# Substitutions in a minibinder against Tubby C 2

The target is Tubby C 2, a protein from Ruminococcus; the sequence used here may be one domain of it.

Target sequence: MVLYIIPKGSKYNVQDEKGRIIYTIKKKGFGGKMQLFDASGYEMYTMTSDFSQKHPSFDILLDGKPYIMVKCKSRFLDPSIVGQGNMGTYWLKSQNRMRFELTKDDVNIGSILSQPMPKGDVQFEMTINDKEFDDALVLFAVCIDFSFYKYKK

Starting binder, a helical design of 92 residues: NIEEEIKIIEKLIKQLEEMQKAVDAVYAEVDKEAEKLKKEIKKNPGSGNFGELAKKYKEKEKILEPLEKIGDSLFELELQLSYILQKLKEEQ

In silico complex, binder last:
Amino acid sequence: MVLYIIPKGSKYNVQDEKGRIIYTIKKKGFGGKMQLFDASGYEMYTMTSDFSQKHPSFDILLDGKPYIMVKCKSRFLDPSIVGQGNMGTYWLKSQNRMRFELTKDDVNIGSILSQPMPKGDVQFEMTINDKEFDDALVLFAVCIDFSFYKYKK
Amino acid sequence: NIEEEIKIIEKLIKQLEEMQKAVDAVYAEVDKEAEKLKKEIKKNPGSGNFGELAKKYKEKEKILEPLEKIGDSLFELELQLSYILQKLKEEQ
Repeated sequence: MVLYIIPKGSKYNVQDEKGRIIYTIKKKGFGGKMQLFDASGYEMYTMTSDFSQKHPSFDILLDGKPYIMVKCKSRFLDPSIVGQGNMGTYWLKSQNRMRFELTKDDVNIGSILSQPMPKGDVQFEMTINDKEFDDALVLFAVCIDFSFYKYKK
Repeated sequence: NIEEEIKIIEKLIKQLEEMQKAVDAVYAEVDKEAEKLKKEIKKNPGSGNFGELAKKYKEKEKILEPLEKIGDSLFELELQLSYILQKLKEEQ
């Protein structure tokens, strides 16, 4: 499965290889709260963000309950993000901050590649095994965006 | 000509990557020293040199912040040049 996470002003469109919008990610209010919607407009997940510490953290919520707790572990020497959820532990790791390898419980399940856009914006290409796909994982691209591209801006 | 512009931009990206590696190396040394101090503070939380260690730790953190900003700026420049390179290659 390949999905493209494309910023559009205050939101992201998540598209398949044919350009069809599969999900939408919308900013809600101030302070970095995000909502993930399916193609019919049903809210699937909410993500809250905390930028008050040295490294950002994000809580992905399902029906108001913690689903995946995400933390940027390192921005610089060992660029990495960890996601801890009921289904397992996810890691995003990169040597260059532009290509992140995604693992679940130490097994590689895909990658998230950054693609430059005008005015310093970045879109993301997510490649993931169909069996390991969870809709909430598209929010990992937003975590990368805020941890490495929009950090303290 | 476009081919010459592409070669120049590719060279600039390579030079930026070398500068990022150099900043990463300095950051790594300072960060290593800061982590060593942090561990000493946690290991002996009532020692008579706690104040001196805390001061040294804070001085290392003050160096890390501008190094991080420099590294972020170099990465942003590489990203912008990579976009320009992509557009030049599309014009061929």

The site on the target includes the loop residues K54, R75, F76, L77, R97, M98, K119, Y151 and K153, the strand residues P116, M117, P118, G120 and V122, and the helical residue Y149.

Every gain, loss and tie described here, like every structure, comes from computation rather than measurement. Each trial alters the best design so far, called the incumbent, and is compared with it. The first incumbent is the starting binder, which cannot be placed on the target with confidence.

## Trial 1: Q86N

Binder Q86 lies in helix 2 and has no reliably known contacts. What follows from shortening its side chain while keeping the amide?

Result: The design ranks about the same, and the incumbent stays. Its placement is still uncertain, so there are no contacts to interpret.

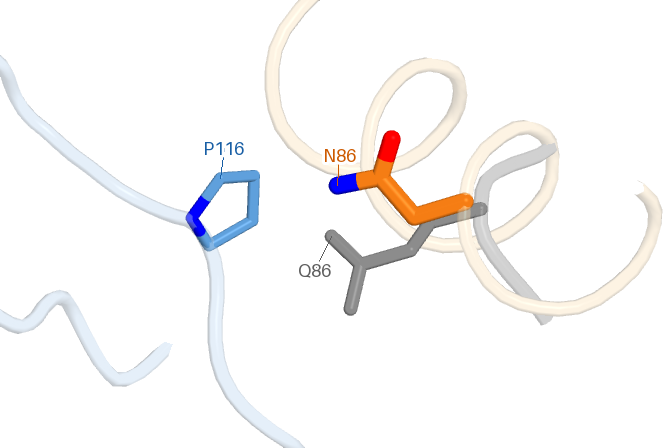
Q86N is shown with target P116, with the old side chain gray, the new one orange and target residues blue, as in all the close-ups. In every panel, a dashed line is a polar contact in that particular model; only those that persist from model to model count as bonds in the text.

## Trial 2: D24L

Binder D24, in helix 1, likewise has no dependable contacts. What happens when its carboxylate gives way to leucine?

Result: The design is predicted to bind better, and D24L is carried forward. The binder now has a defined position, with L24 against target F76 and L77. Leucine probably suits these nonpolar loop residues because it can cover them without the cost of stripping water from a charge.

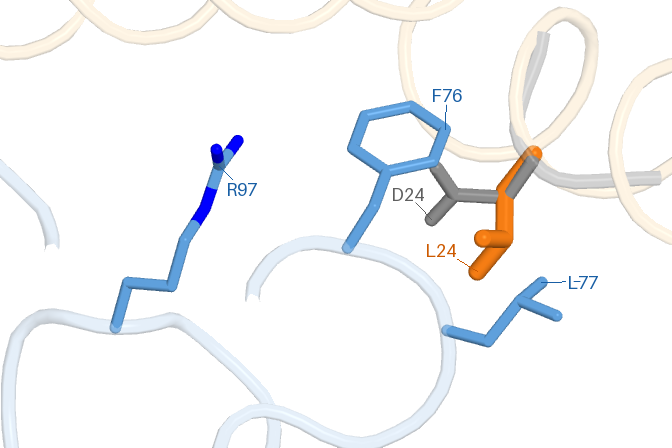
D24L is shown with target F76, L77 and R97.

## Trial 3: E68G, L79F and Q80R

In helix 2, binder E68 forms a salt bridge with target R75, L79 rests against target M98 and Y149, and Q80 has no lasting contact. How do glycine, phenylalanine and arginine fare in their places?

Result: The predicted effect is negative, and the incumbent stays. The binder's placement becomes uncertain again. Glycine cannot make the salt bridge and tends to destabilize helices, while phenylalanine may fit differently from leucine, but no single substitution can be blamed.

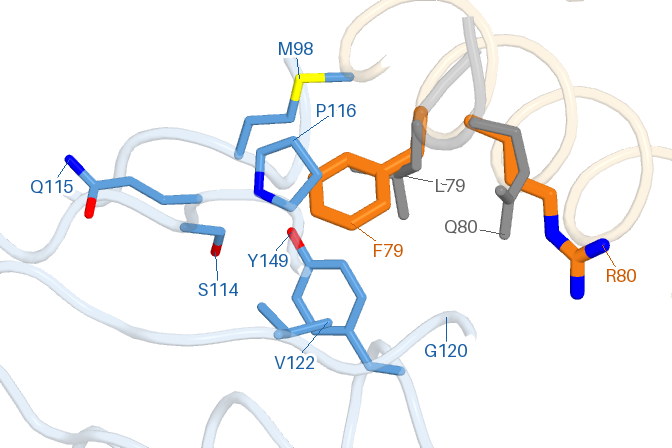
L79F and Q80R are shown with target residues including M98, P116, G120, V122 and Y149.

## Trial 4: F75Y

Binder F75, in helix 2, lies against target R97, M98 and Y149. What does adding a hydroxyl to its ring do?

Result: This design ranks lower and is dropped. It has no reliable placement, so contacts cannot explain the decline. The finding applies to tyrosine in this particular version of the binder.

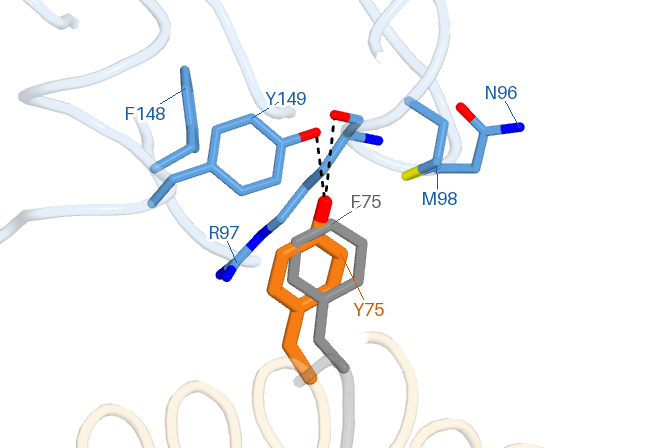
F75Y is shown with target N96, R97, M98, F148 and Y149.

## Trial 5: Y27F, L67F and F75M

Binder Y27, in helix 1, contacts target F76 and L77. In helix 2, L67 grazes F76, and F75 meets target R97, M98 and Y149. How does this rearrangement of aromatic side chains compare?

Result: The combination is predicted to bind worse, so none of it is kept. F27 and F67 make the same contacts as their predecessors. M75 retains R97 and Y149 but loses M98, and the backbone of binder G71 gains a hydrogen bond to R97. Replacing a rigid ring with flexible methionine may contribute, though the substitutions cannot be separated.

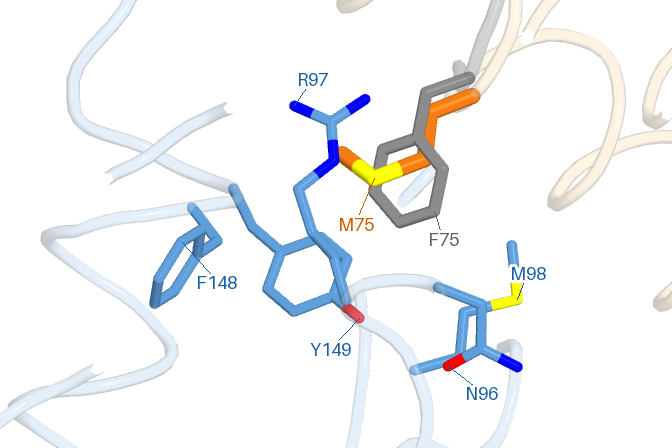
F75M is shown with target N96, R97, M98, F148 and Y149.

## Trial 6: E68A

Binder E68 pairs with target R75. What is the effect of a lone substitution to alanine, which is uncharged and favors helices?

Result: The predicted effect is negative, and E68 stays. A68 touches target F76, but the salt bridge is gone, and binder E76 switches partners from target K153 to K152. A small nonpolar contact apparently does not make up for an acid beside this basic part of the target.

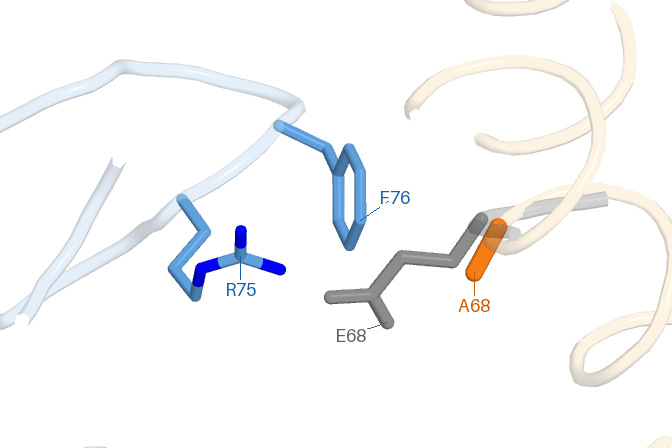
E68A is shown with target R75 and F76.

## Trial 7: L24A

Binder L24 covers target F76 and L77. How does a smaller nonpolar residue compare?

Result: Alanine ranks lower, so leucine remains. A24 reaches only F76, and binder D31 also loses its contact with L77. With aspartate and alanine both behind leucine, the position seems to need nonpolar bulk as well as freedom from charge.

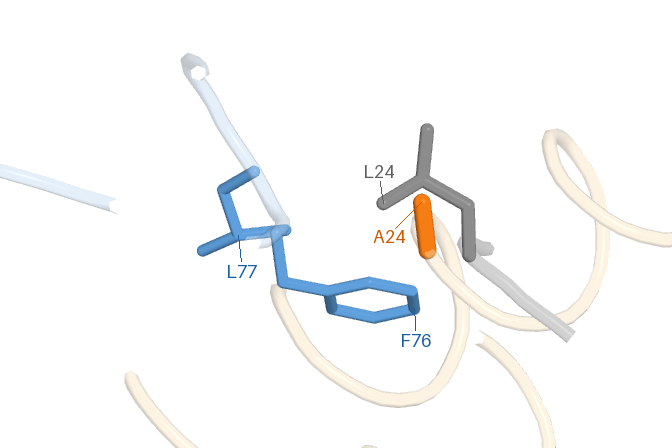
L24A is shown with target F76 and L77.

## Trial 8: S82M

Binder S82, in helix 2, only brushes target P116. What happens with the longer, less polar methionine?

Result: The design is predicted to bind better and becomes the incumbent. M82 lies against target M98. Its flexible side chain likely reaches nonpolar surface that serine is too short to cover.

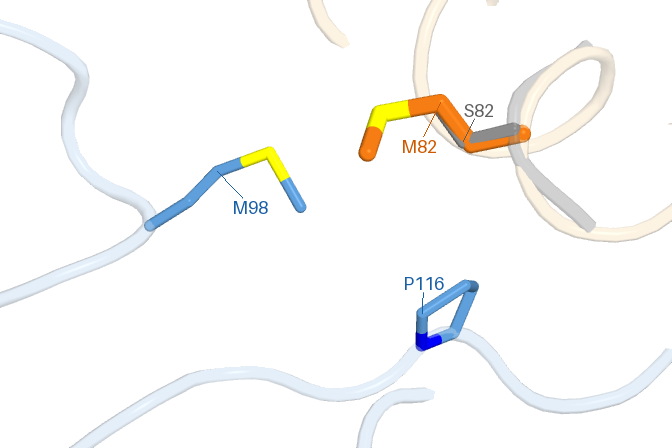
S82M is shown with target M98 and P116.

## Trial 9: G71L

Binder G71, in helix 2, makes only glancing contact with target F76 and R97. What comes of putting leucine where there was no side chain?

Result: The predicted effect is large and positive, and G71L is carried forward. L71 settles against F76. Nearby, binder A28 gains target L77, while E68 gains F76 and moves its salt bridge from target R75 to K54. Binder V23 loses F76, and L24 loses L77. Leucine probably fills a gap beside the F76 ring and may also steady the helix.

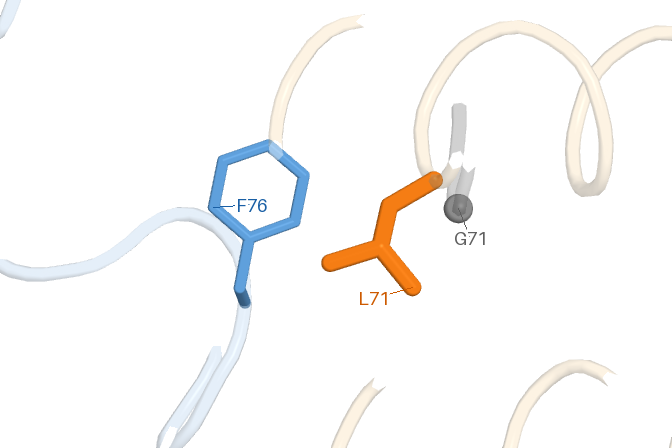
G71L is shown with target F76.

## Trial 10: E52D, F75Y and L79T

These positions all lie in helix 2. Binder E52 has no persistent target contact, F75 meets target R97, M98 and Y149, and L79 now touches target M98, P116, V122 and Y149. What is the net effect of a shorter acid and two hydroxyl-bearing residues?

Result: The predicted effect is roughly neutral, and the incumbent stays. D52 makes no lasting contact either. Y75 lies against target F76 and R97, and T79 against P116 and G120, so both give up M98 and Y149. Gains and losses may cancel, but their separate sizes are unknown.

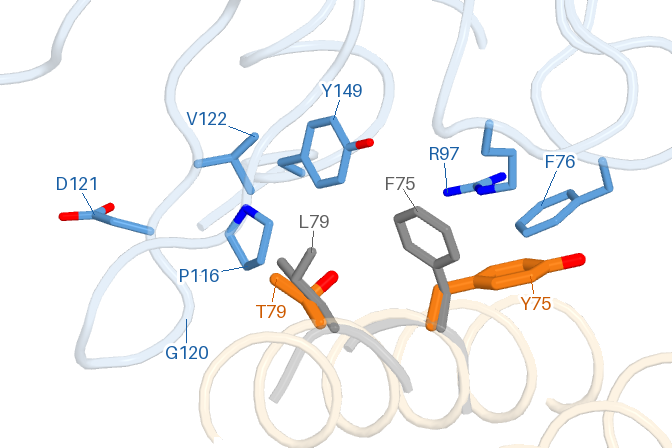
L79T and F75Y are shown with target residues including F76, R97, P116, G120, V122 and Y149.

## Trial 11: F75H

Binder F75 still sits against target R97, M98 and Y149. How does a smaller, polar ring perform there?

Result: Histidine ranks about level with phenylalanine and is not adopted. H75 keeps those neighbors and forms a hydrogen bond to the R97 backbone. Binder Q20 and the backbone of L71 also gain hydrogen bonds to R97, and binder E78 touches M98. The new bonds may merely repay the cost of taking polar groups out of water.

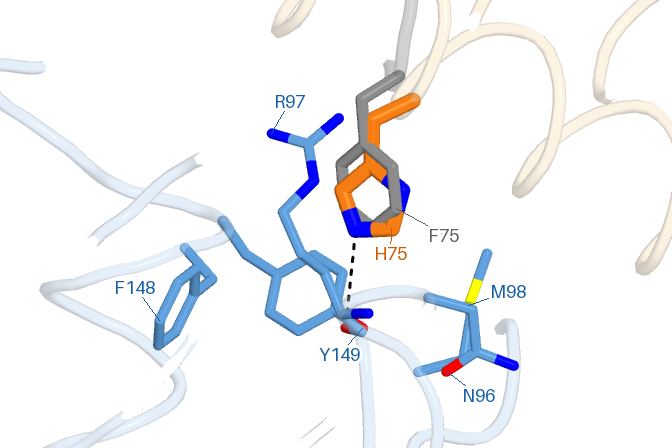
F75H is shown with target N96, R97, M98, F148 and Y149.

## Trial 12: Y27G

Binder Y27 lies against target F76 and L77. What happens when its side chain is removed?

Result: The design is predicted to bind far worse, and Y27 stays. G27 scarcely reaches either residue. Binder A28 loses L77, D72 loses F76, and E68 shifts from target K54 back to R75. Binder V23 and L67 pick up F76, evidently without compensating. The ring probably supplies much of the cover for this loop, and glycine may also weaken helix 1.

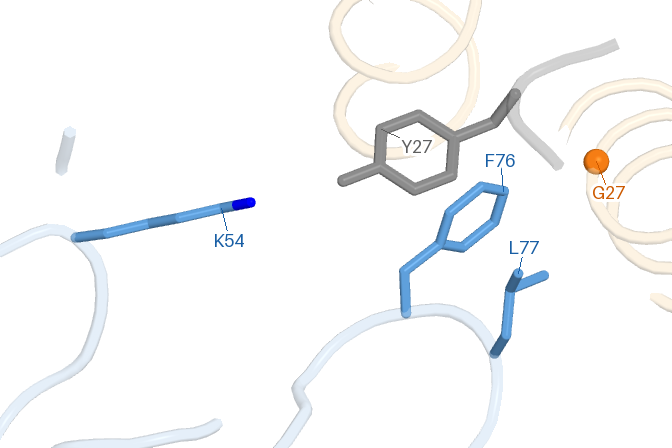
Y27G is shown with target K54, F76 and L77.

## Trial 13: F50N

Binder F50, in helix 2, has no sustained contact with the target. Does exchanging its ring for a small amide matter?

Result: Predicted binding is essentially unchanged, and the incumbent is retained. N50 also makes no lasting contact, which likely explains why so large a chemical change counts for so little.

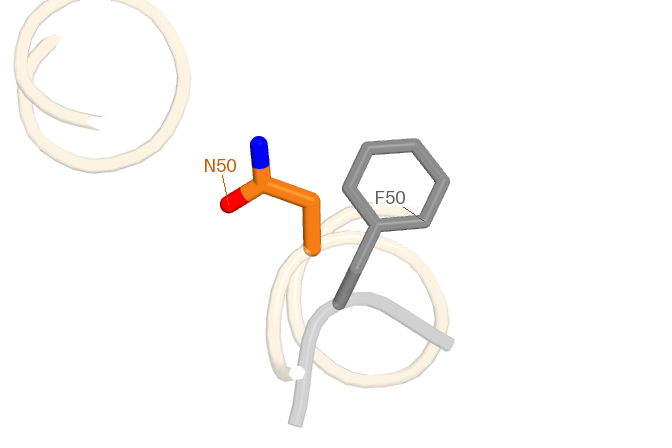
F50N is shown, with no target residue near enough to be drawn.

## Trial 14: L71I, D72L and Y83F

In helix 2, binder L71 and D72 both touch target F76, and D72 also forms a salt bridge with target R75. Binder Y83 lies along target P116, M117 and P118. How does a more hydrophobic set fare?

Result: It ranks lower and is set aside. I71 and L72 still touch F76, and F83 keeps the same strand contacts. However, L72 cannot pair with R75, and binder E76 loses its salt bridge to target K153. The lost charge pairs are a plausible cause, though no substitution is tested alone.

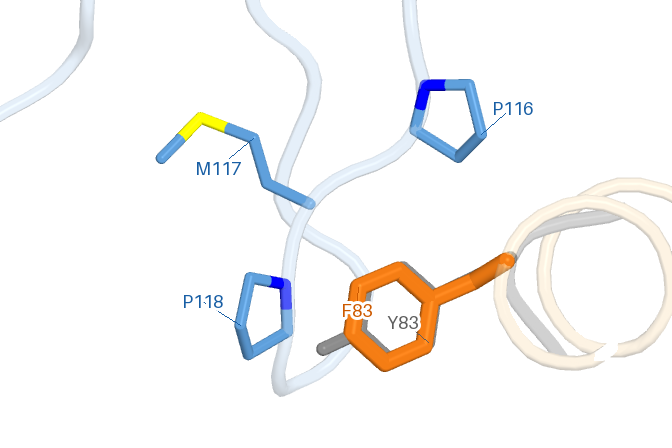
Y83F is shown with target P116, M117 and P118.

## Trial 15: I9T, F75Y and Q80K

Binder I9, in helix 1, and Q80, in helix 2, have no regular target contacts, while F75 meets target R97, M98 and Y149. What do threonine, tyrosine and lysine do together?

Result: The design is predicted to bind better, and all three substitutions are kept. T9 makes no lasting contact, Y75 lies against target F76 and R97, and K80 reaches target G120. The added contact with the loop and strand may help, but the credit belongs to the set. F75Y has now appeared in losing, tied and winning designs, which suggests that its value depends on its surroundings.

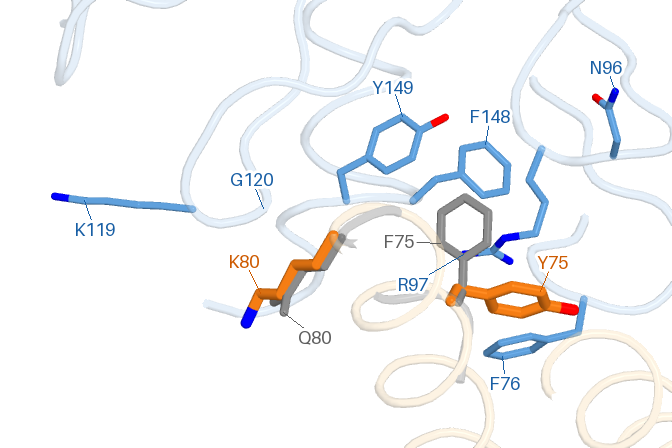
F75Y and Q80K are shown with target residues including F76, R97, K119, G120 and Y149.

## The best design overall

The design from trial 15 carries I9T, D24L, G71L, F75Y, Q80K and S82M. It ranks far higher than the starting binder, and its interface is predicted with confidence.

Final sequence: NIEEEIKITEKLIKQLEEMQKAVLAVYAEVDKEAEKLKKEIKKNPGSGNFGELAKKYKEKEKILEPLEKILDSLYELELKLMYILQKLKEEQ

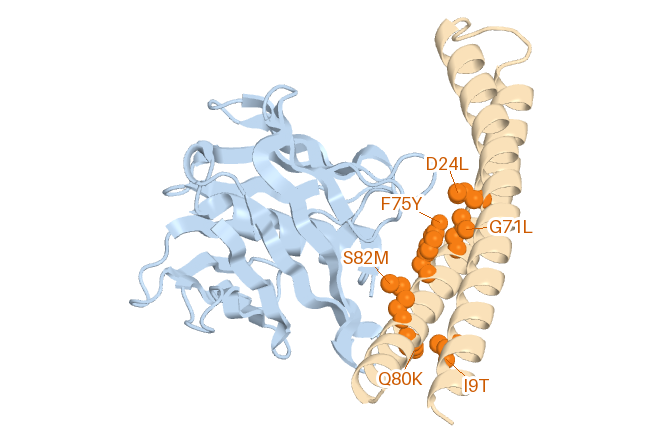
The final complex is shown with the target pale blue, the binder pale orange and the side chains that differ from the start as orange spheres.

## What this target wants from a binder

The predictions favor substantial nonpolar cover for target F76 and L77. Leucine at binder position 24, tyrosine at 27 and leucine at 71 provide it, with A28 and D31 also touching L77.

They also favor acids facing the basic residues around the site. In the final model, binder E68 pairs with target K54, D72 with R75 and R97, and E76 with K153. The support is most direct at position 68, where the acid is removed by itself.

Farther along helix 2, methionine is favored over serine at 82, where it meets target M98 and P116. Binder L79 contacts target M98, V122 and Y149, K80 touches G120, and Y83 lies along P116 to P118, though none of these is tested alone. Position 75 accommodates a ring beside target R97, and the preferred ring appears to depend on the rest of the binder.

The predictions argue against small side chains at 24, 27 and 71, aspartate at 24, and trading the interface acids for uncharged residues. They offer little reward for the extra hydrogen bonds around histidine at 75, or for changing position 50, away from the target.